# Fitting a nanobody to a cyanobacterial TIGR03792 protein

The target, a cyanobacterial protein of the TIGR03792 family: MVIEFLRIEVTAQYREQYLQLDREIWTTALAKCPGFISKEVLLNPNKPAEVILIIRWASREEWKSTSCQLLAEVEAQFALATGSIHHQIIESVEYQVIAQ

The starting binder, a 126-residue nanobody: EVQLVESGGGVVQPGGSLRLSCAASGFTDDFDIMYWYRQAAGIERELIASITTGGKSLYVDSVKGRFTISRDNSENTMYLQMNSLRAEDTGLYYCARFPLSEDRPTTYPNRENLYWGQGTLVTVSS

A model of the two together, with the target as the first chain:
């Protein structure tokens, strides 16, 4: 199992709208991808302009197997839906989950 | 070296038409999203249209039915046909590109990795 960690900066006033669009567009698309397990959204109450995404994949192979055509179509849809809402990945990390 | 070069801007009367081009060079990725943005004086750039490598196009409501985005992958060129131009369409028009590869580090594209052209000016004057 692999975790994709994303720290996203987003305009604080529009963070709720951003999360709704992210759920409707990105999460809906990822839920159909082979190897997708879950996506969790974390909010730090002291950082209103920040969102953390925790995306769990069954394997790195399955994670990387998602087609570029699908990702392009999803991102194009998301970019138009979010419009002028500033959002940007400011940190990304891959974790391997090991059994204890 | 990667480049995006816009052309076709100019001065036109309301109700007129222009066709913008964006020539892309130096890109090796098989997939991308290409965009047209516009920027009026004193306002942030706004996304107006997008097209994927597969030719799927999307528009903001303010340009639907008036603007048409297209691309020629063999020439690595994107176009924006602008019809029924209005004064509020005046601005600097930018081409932008998200390259996509199988070696991508994240599922979500990073918007900091957009390539930008220099812009081409469109003036709609009455």
């Amino acid at each position: 199992m692999v975790i994709e960690f994303l720290r996203i900066e987003v305009t604080a006033q529009y963070r709720e709208q951003y999360l709704q669009l992210d759920r409707e567009i990105w999460t809906t698309a990822l839920a159909k991808c082979p190897g997708f397990i879950s996506k969790e959204v974390l909010l730090n109450p002291n950082k209103p302009a920040e969102v953390i995404l925790i995306i769990r994949w069954a394997s790195r192979e399955e994670w990387k197997s998602t087609s570029c055509q699908l990702l392009a179509e999803v991102e194009a849809q998301f970019a138009l839906a979010t419009g002028s809402i500033h959002h940007q990945i400011i940190e990304s990390v891959e974790y391997q989950v090991i059994a204890q | 070296e990667v480049q995006l070069v816009e052309s076709g801007g100019g001065v036109v009367q309301p109700g007129g038409s222009l066709r913008l081009s964006c020539a892309a060079s130096g890109f090796t990725d098989d997939f991308d999203i290409m965009y047209w943005y516009r920027q009026a004086a004193g306002i942030e750039r706004e996304l107006i249209a997008s097209i994927t490598t597969g030719g799927k196009s999307l528009y903001v409501d303010s340009v639907k039915g008036r603007f048409t985005i297209s691309r020629d992958n063999s020439e690595n060129t994107m176009y924006l046909q602008m019809n029924s131009l209005r004064a509020e369409d005046t601005g600097l028009y930018y081409c932008a590109r998200f390259p996509l590869s199988e070696d991508r580090p994240t599922t979500y594209p990073n918007r900091e990795n957009l390539y930008w052209g220099q812009g081409t000016l469109v003036t709609v004057s009455s």

The site had a helical side, from target Cys68 to Leu80, and a strand edge around target Gln88 and Ile89. It also included a pocket where the target's hydrophobic Leu6, Trp26, Leu53 and Ile55 met its charged Glu4, Asp22 and Lys39. The binder's CDR1, CDR2 and framework lay along the helix, while its long CDR3 loop reached all three regions.

All structures and binding effects described here were computed, and none was measured. Residues are numbered sequentially along each chain, without an antibody numbering scheme.

## The pocket rim and the helix

The first mutant combined F31V, T52L, T107W and P109N, which rendered the binder less sticky in the prediction. Binder Val31 and Leu52 kept their predecessors' helix contacts, but CDR3 changed more. Its Thr107 had hydrogen-bonded to target Glu4 and Trp63, whereas the bulky tryptophan only grazed Trp26. Binder Asn109 gave up target Trp26 and gained a backbone hydrogen bond to His87. The pose shifted, loosening the hold of binder Arg104 and Thr106, and the starting sequence remained the working design.

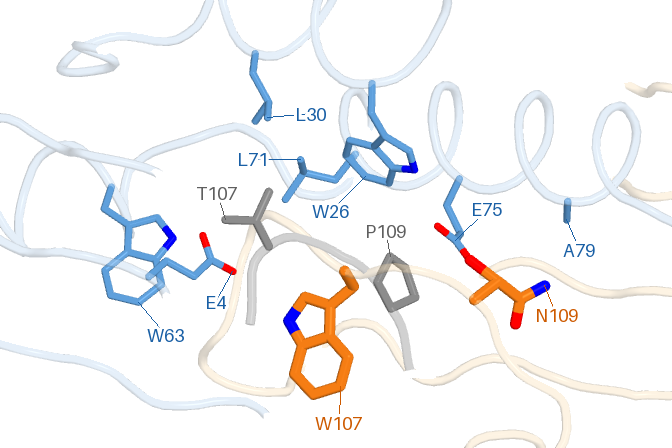
T107W and P109N, with old side chains in gray, new ones in orange, and target residues including Glu4, Trp26, Trp63 and Glu75 in blue. In every panel, a dashed line is a polar contact in that particular model; only those that persist from model to model count as bonds in the text.

When the binder took on T107R alone, the result was a large predicted loss of binding. The mutant could not be placed reliably on the target, so its contacts were unknown. A long, charged arginine probably could not fit where the small threonine had made its hydrogen bonds.

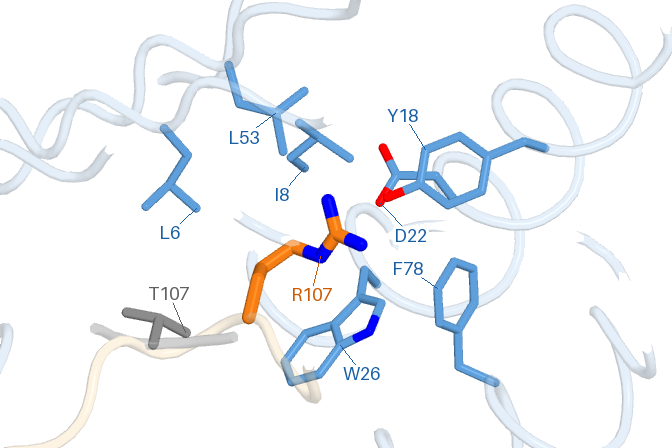
T107R laid onto the earlier design's pose, near target Leu6, Tyr18, Asp22 and Trp26.

F31V by itself was a predicted gain for binding. In CDR1, phenylalanine had rested against target Cys68. Valine touched both Cys68 and Gln69, and nearby binder Ile33 now reached target Ala76. The smaller side chain may have let the loop settle closer to the helix. This mutant became the working design.

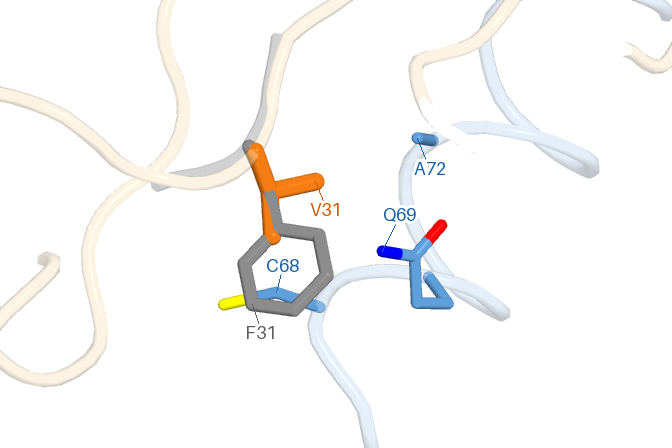
F31V beside target Cys68, Gln69 and Ala72.

The mutant carrying I33V, Y35V, T106V and E112N was predicted to bind far less tightly than the working design. In CDR1, shortening Ile33 cost its contact with target Glu75, and replacing Tyr35 removed its contact with Ala79. In CDR3, Val106 added target Ser92 and Asn112 gained a hydrogen bond to Gln88. Thinner coverage of the helix may have outweighed these and other gains, though no single mutation could be blamed.

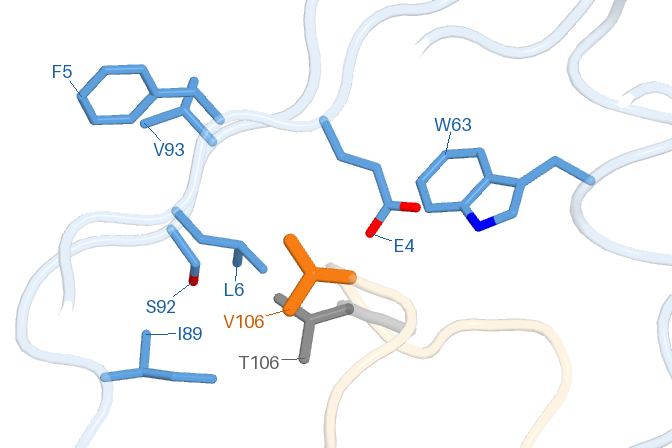
T106V among target Glu4, Leu6, Trp63, Ile89 and Ser92.

## CDR3 between the helix and the strand edge

Computed binding after N110D was on par with that of the working design. Binder Asn110 had leaned on target Ile89 and hydrogen-bonded to its backbone. Aspartate, which lacks the amide's hydrogen-bond donor, only brushed that residue. Elsewhere, binder Leu100 gained target Leu71 while binder Glu112 lost Gln88. The mutation was not adopted.

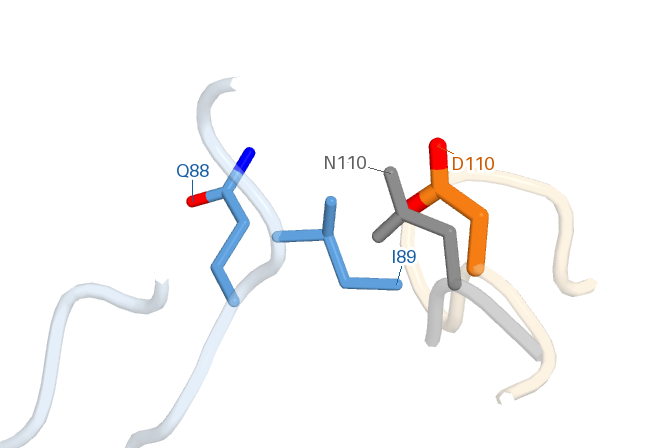
N110D next to target Gln88 and Ile89.

Together, L100I, E102P, N110D and E112R made the modelled binder stickier toward the target. On the helix side, binder Ile100 added target Leu71 to the Cys68 and Ala72 contacts that leucine had made, and Pro102 sat against Cys68, which glutamate had hardly reached. At the strand edge, binder Asp110 hydrogen-bonded to target Gln88, while Arg112 took over the bond to the Ile89 backbone.

Closer hydrophobic contact, a loop stiffened by proline and arginine's longer reach could all have contributed. Since N110D alone had been neutral, the gain probably needed at least one of its companions. All four mutations joined F31V in the working design.

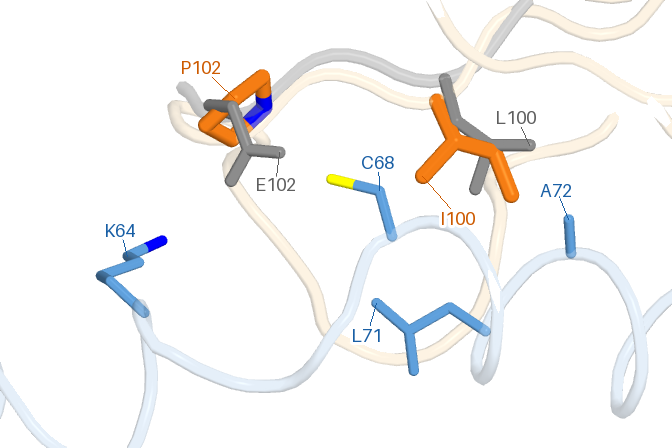
L100I and E102P facing target Lys64, Cys68, Leu71 and Ala72.

Giving the binder R112K brought no appreciable change in predicted binding. Like arginine, lysine lay against target Gln88 and hydrogen-bonded to the Ile89 backbone, suggesting that either long, positive side chain could do this job. Arg112 stayed.

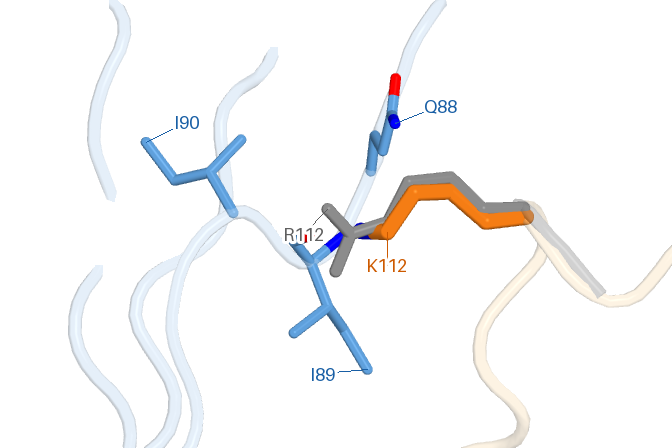
R112K alongside target Gln88, Ile89 and Ile90.

T106S was binding-neutral in the prediction. Binder Thr106 had pressed against target Leu6, and serine, a methyl group smaller, only skimmed it and its neighbours. That contact apparently contributed little, and the working design kept threonine.

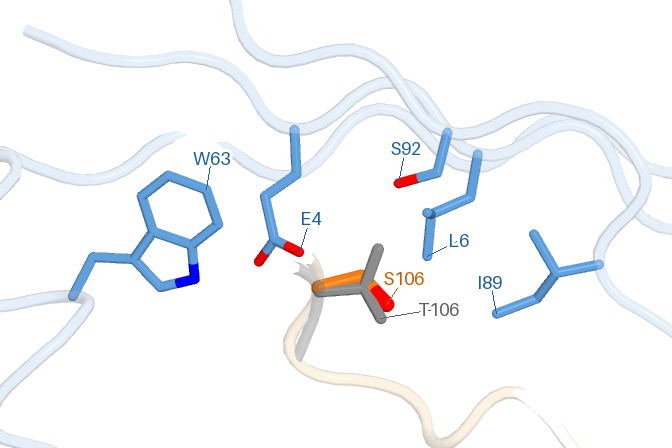
T106S surrounded by target Glu4, Leu6, Trp63, Ile89 and Ser92.

A mutant with I100D, R104Y, P105M and T107K was expected to bind far less tightly than the working design. No dependable bound arrangement emerged, so only the old contacts offered clues. Binder Ile100 had covered a hydrophobic patch of helix, an unpromising place for aspartate, and Arg104 had hydrogen-bonded with target Trp63 and Lys64. Binder Pro105 had made only glancing contact. Lysine at 107 recalled the earlier arginine, but its effect could not be separated from the rest.

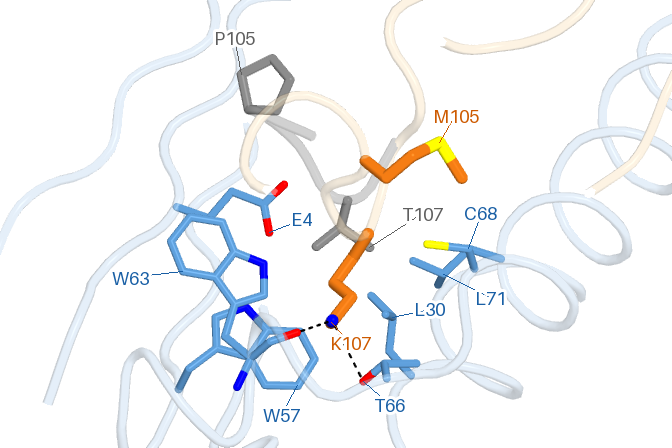
T107K and P105M with target Glu4, Leu30, Trp57, Trp63 and Leu71.

Predicted binding after D29F, S57A, S101D and P105T was far worse than that of the working design. Binder positions 29 and 57 had no lasting target contact before or after, and 101 and 105 stayed at the fringe. The losses appeared next door: binder Ile100 let go of target Leu71, Pro102 left Cys68, and Arg104 traded its bond to the Trp63 backbone for one to Thr66. The mutations may have reshaped CDR3, although the contacts did not fully explain so large a drop.

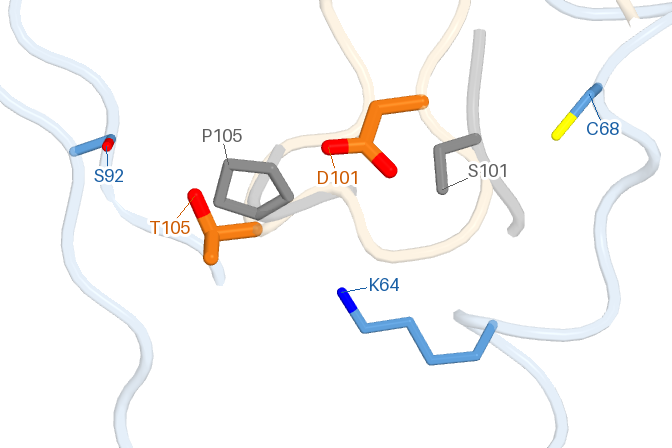
P105T and S101D near target Lys64, Cys68 and Ser92.

## The helix face around Glu73 and Glu75

Y35F left the modelled binder about as sticky as before. Without its hydroxyl, this CDR1 ring made only faint contact with target Ala79, and binder Ile33 slipped off Ala76. The hydroxyl seemed dispensable, but removing it offered no advantage, so Tyr35 remained.

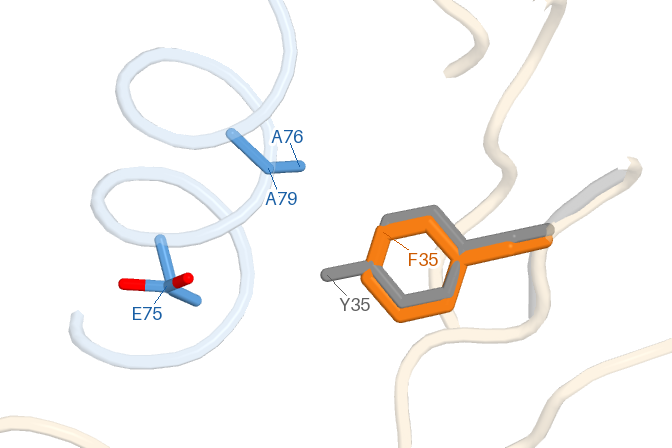
Y35F opposite target Glu75, Ala76 and Ala79.

When the binder took on K56R, the computed result was essentially unchanged binding. Both versions of this CDR2 residue lay against target Glu73, keeping a positive charge beside an acidic one. Lysine was retained.

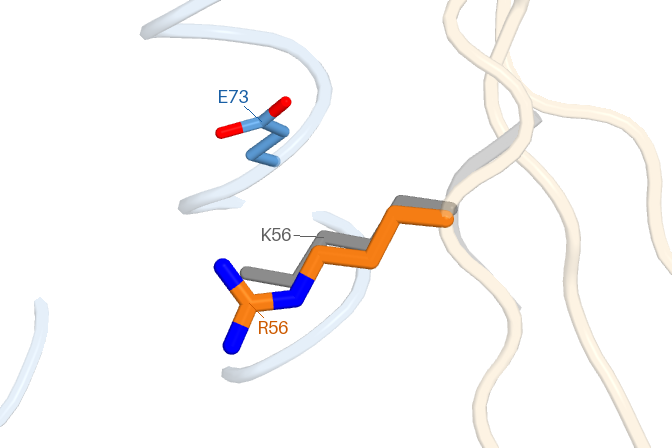
K56R beside target Glu73.

P109G was a gain for predicted binding. The proline in CDR3 had nestled against target Trp26 and Glu75. Glycine gave up that side-chain contact and hydrogen-bonded to Glu75 through its backbone. Proline has no backbone NH to donate, so the swap supplied a group suited to a carboxylate, and glycine's flexibility may have helped aim it. Asparagine had not made this bond in the first mutant, though other mutations clouded that comparison. Gly109 entered the working design.

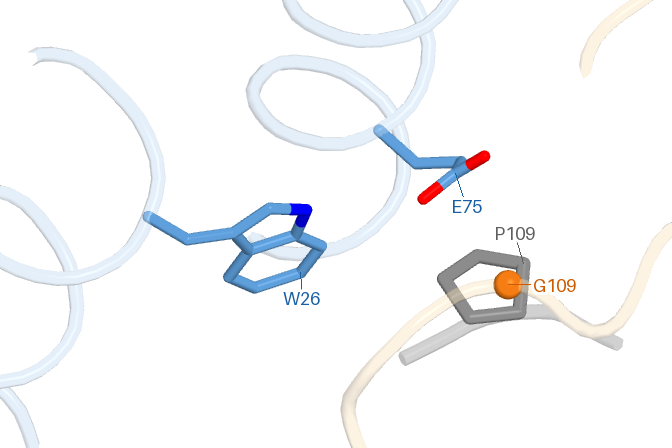
P109G with target Trp26 and Glu75.

The mutant bearing V31W, T53R, K56Y and Y108H was predicted to bind about as tightly as this new working design. Binder Trp31 added contact with target Gln69, while Arg53 found no steady partner. Binder Tyr56 exchanged a salt bridge with target Glu73 for a hydrogen bond to Gln77.

In the pocket, binder His108 preserved tyrosine's hydrogen bonds to target Asp22 and Lys39, but the smaller ring no longer reached Ile55. Binder Thr107 also lost its bond to target Trp63. Gains and losses may have cancelled, and none of these mutations was carried forward.

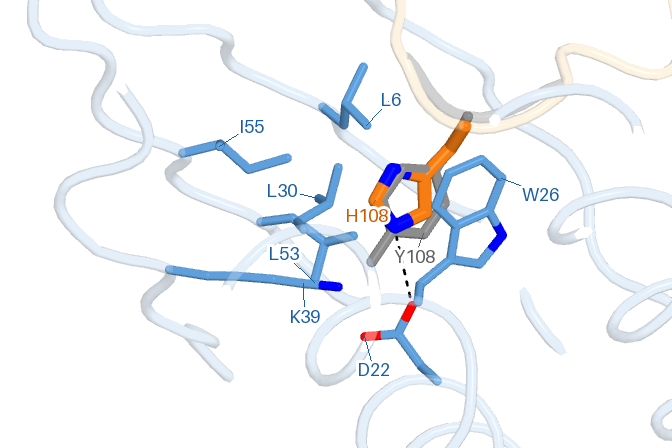
Y108H amid target Leu6, Asp22, Trp26, Lys39, Leu53 and Ile55.

After G54D, computed binding was level with that of the working design. The glycine in CDR2 had scarcely met target Gln69, whereas aspartate lay against it and formed a hydrogen bond. It also brought a negative charge close to target Glu73, and repulsion plausibly offset the new bond. Gly54 stayed.

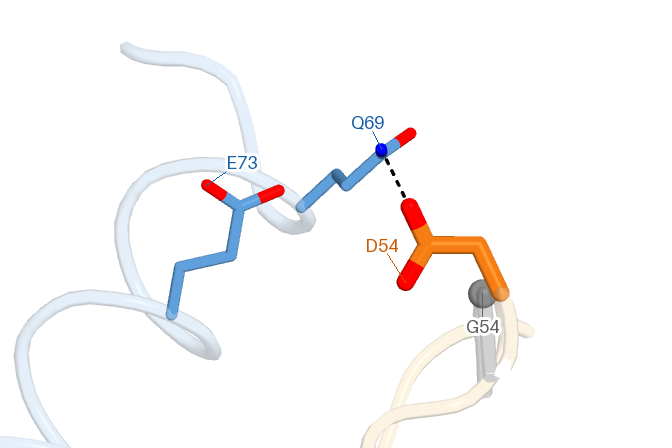
G54D near target Gln69 and Glu73.

## The strands around Glu4 and Ile89

T106S, now tried with Gly109 in place, rendered the binder no more or less sticky in the prediction. Serine again loosened the contact with target Leu6, while the backbone of binder Pro105 picked up a hydrogen bond to target Ser92. The working design was unchanged.

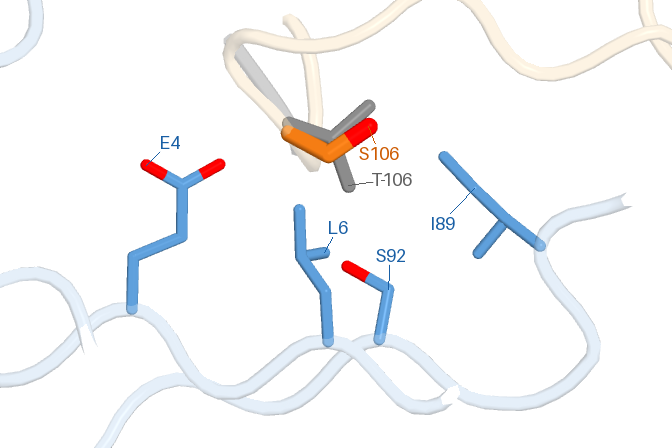
T106S with target Glu4, Leu6, Ile89 and Ser92.

Introducing R112S resulted in about the same expected binding. The short serine lost arginine's hydrogen bond to the target Ile89 backbone and only grazed Gln88. Arg112 was kept, but its contacts appeared optional in this design, a reason for caution in crediting it with the gain when it first arrived.

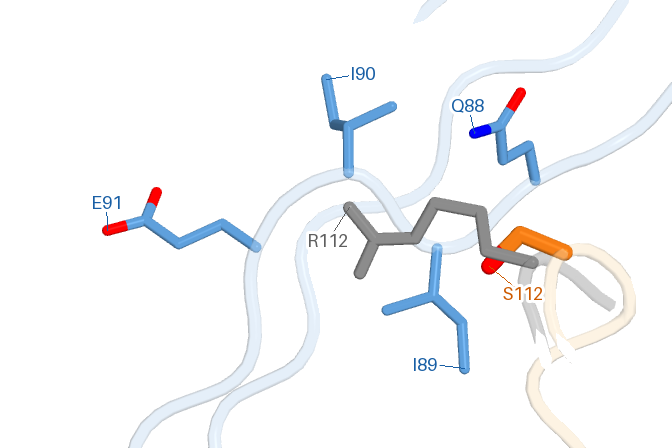
R112S along target Gln88, Ile89, Ile90 and Glu91.

T107D was a predicted loss for binding. Binder Thr107 had hydrogen-bonded to target Glu4 and Trp63 and rested against Trp26. Aspartate kept none of this, making only slight contact with Ile89. Binder Thr106 picked up a bond to Glu4 but left Leu6, and binder Arg104 came away from target Leu71. Repulsion from Glu4 probably played a part, yet positive arginine had also fared badly, suggesting that the spot suited a small, uncharged residue. Threonine stayed.

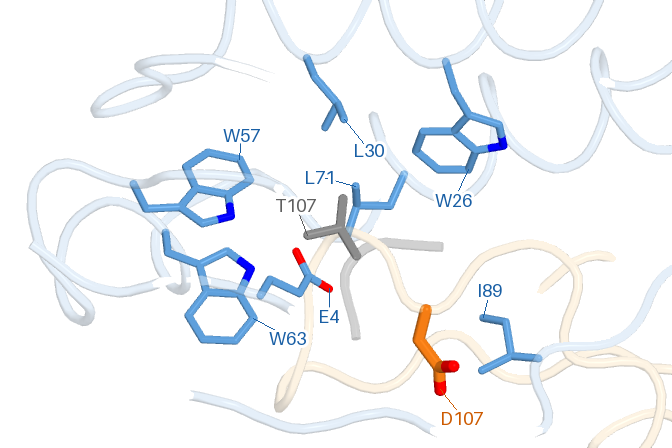
T107D among target Glu4, Trp26, Trp63, Leu71 and Ile89.

## The whole interface

The best design overall carried F31V, L100I, E102P, P109G, N110D and E112R. It was predicted to bind far better than the starting nanobody, with a confidently modelled interface.

Its sequence: EVQLVESGGGVVQPGGSLRLSCAASGFTDDVDIMYWYRQAAGIERELIASITTGGKSLYVDSVKGRFTISRDNSENTMYLQMNSLRAEDTGLYYCARFPISPDRPTTYGDRRNLYWGQGTLVTVSS

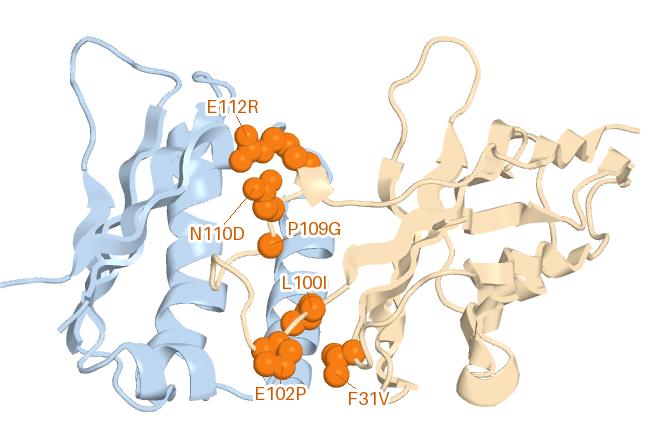
The final complex, with the target in pale blue, the binder in pale orange and side chains that differ from the start as orange spheres.

The predictions favored a binder anchored in the pocket by CDR3. The clearest preference was for threonine at binder position 107, small and able to hydrogen-bond with target Glu4 and Trp63. Beside it, Tyr108 offered a ring to the hydrophobic lining and a polar tip to target Asp22 and Lys39, though it was never changed alone. Glycine was preferred to proline at 109, where its backbone could bond to target Glu75.

Along the helix, the favored binder had compact hydrophobic residues: valine over phenylalanine at 31, and Ile100 and Pro102, which were supported as part of a group. Ile33 and an aromatic ring at 35 looked worth keeping, while the untested Leu47, Leu58 and Val60 covered the helix end around target Leu80. There was more freedom elsewhere in the binder, with little predicted difference for aspartate at 54, arginine at 56, serine at 106, asparagine or aspartate at 110, and lysine or serine at 112.

The changes to avoid were charged residues at binder position 107, and probably bulky ones too. The predictions also disfavored combinations that trimmed Ile33 and Tyr35 together or disturbed the hold of binder residues 100 to 105 on the target around Trp63, Cys68 and Leu71.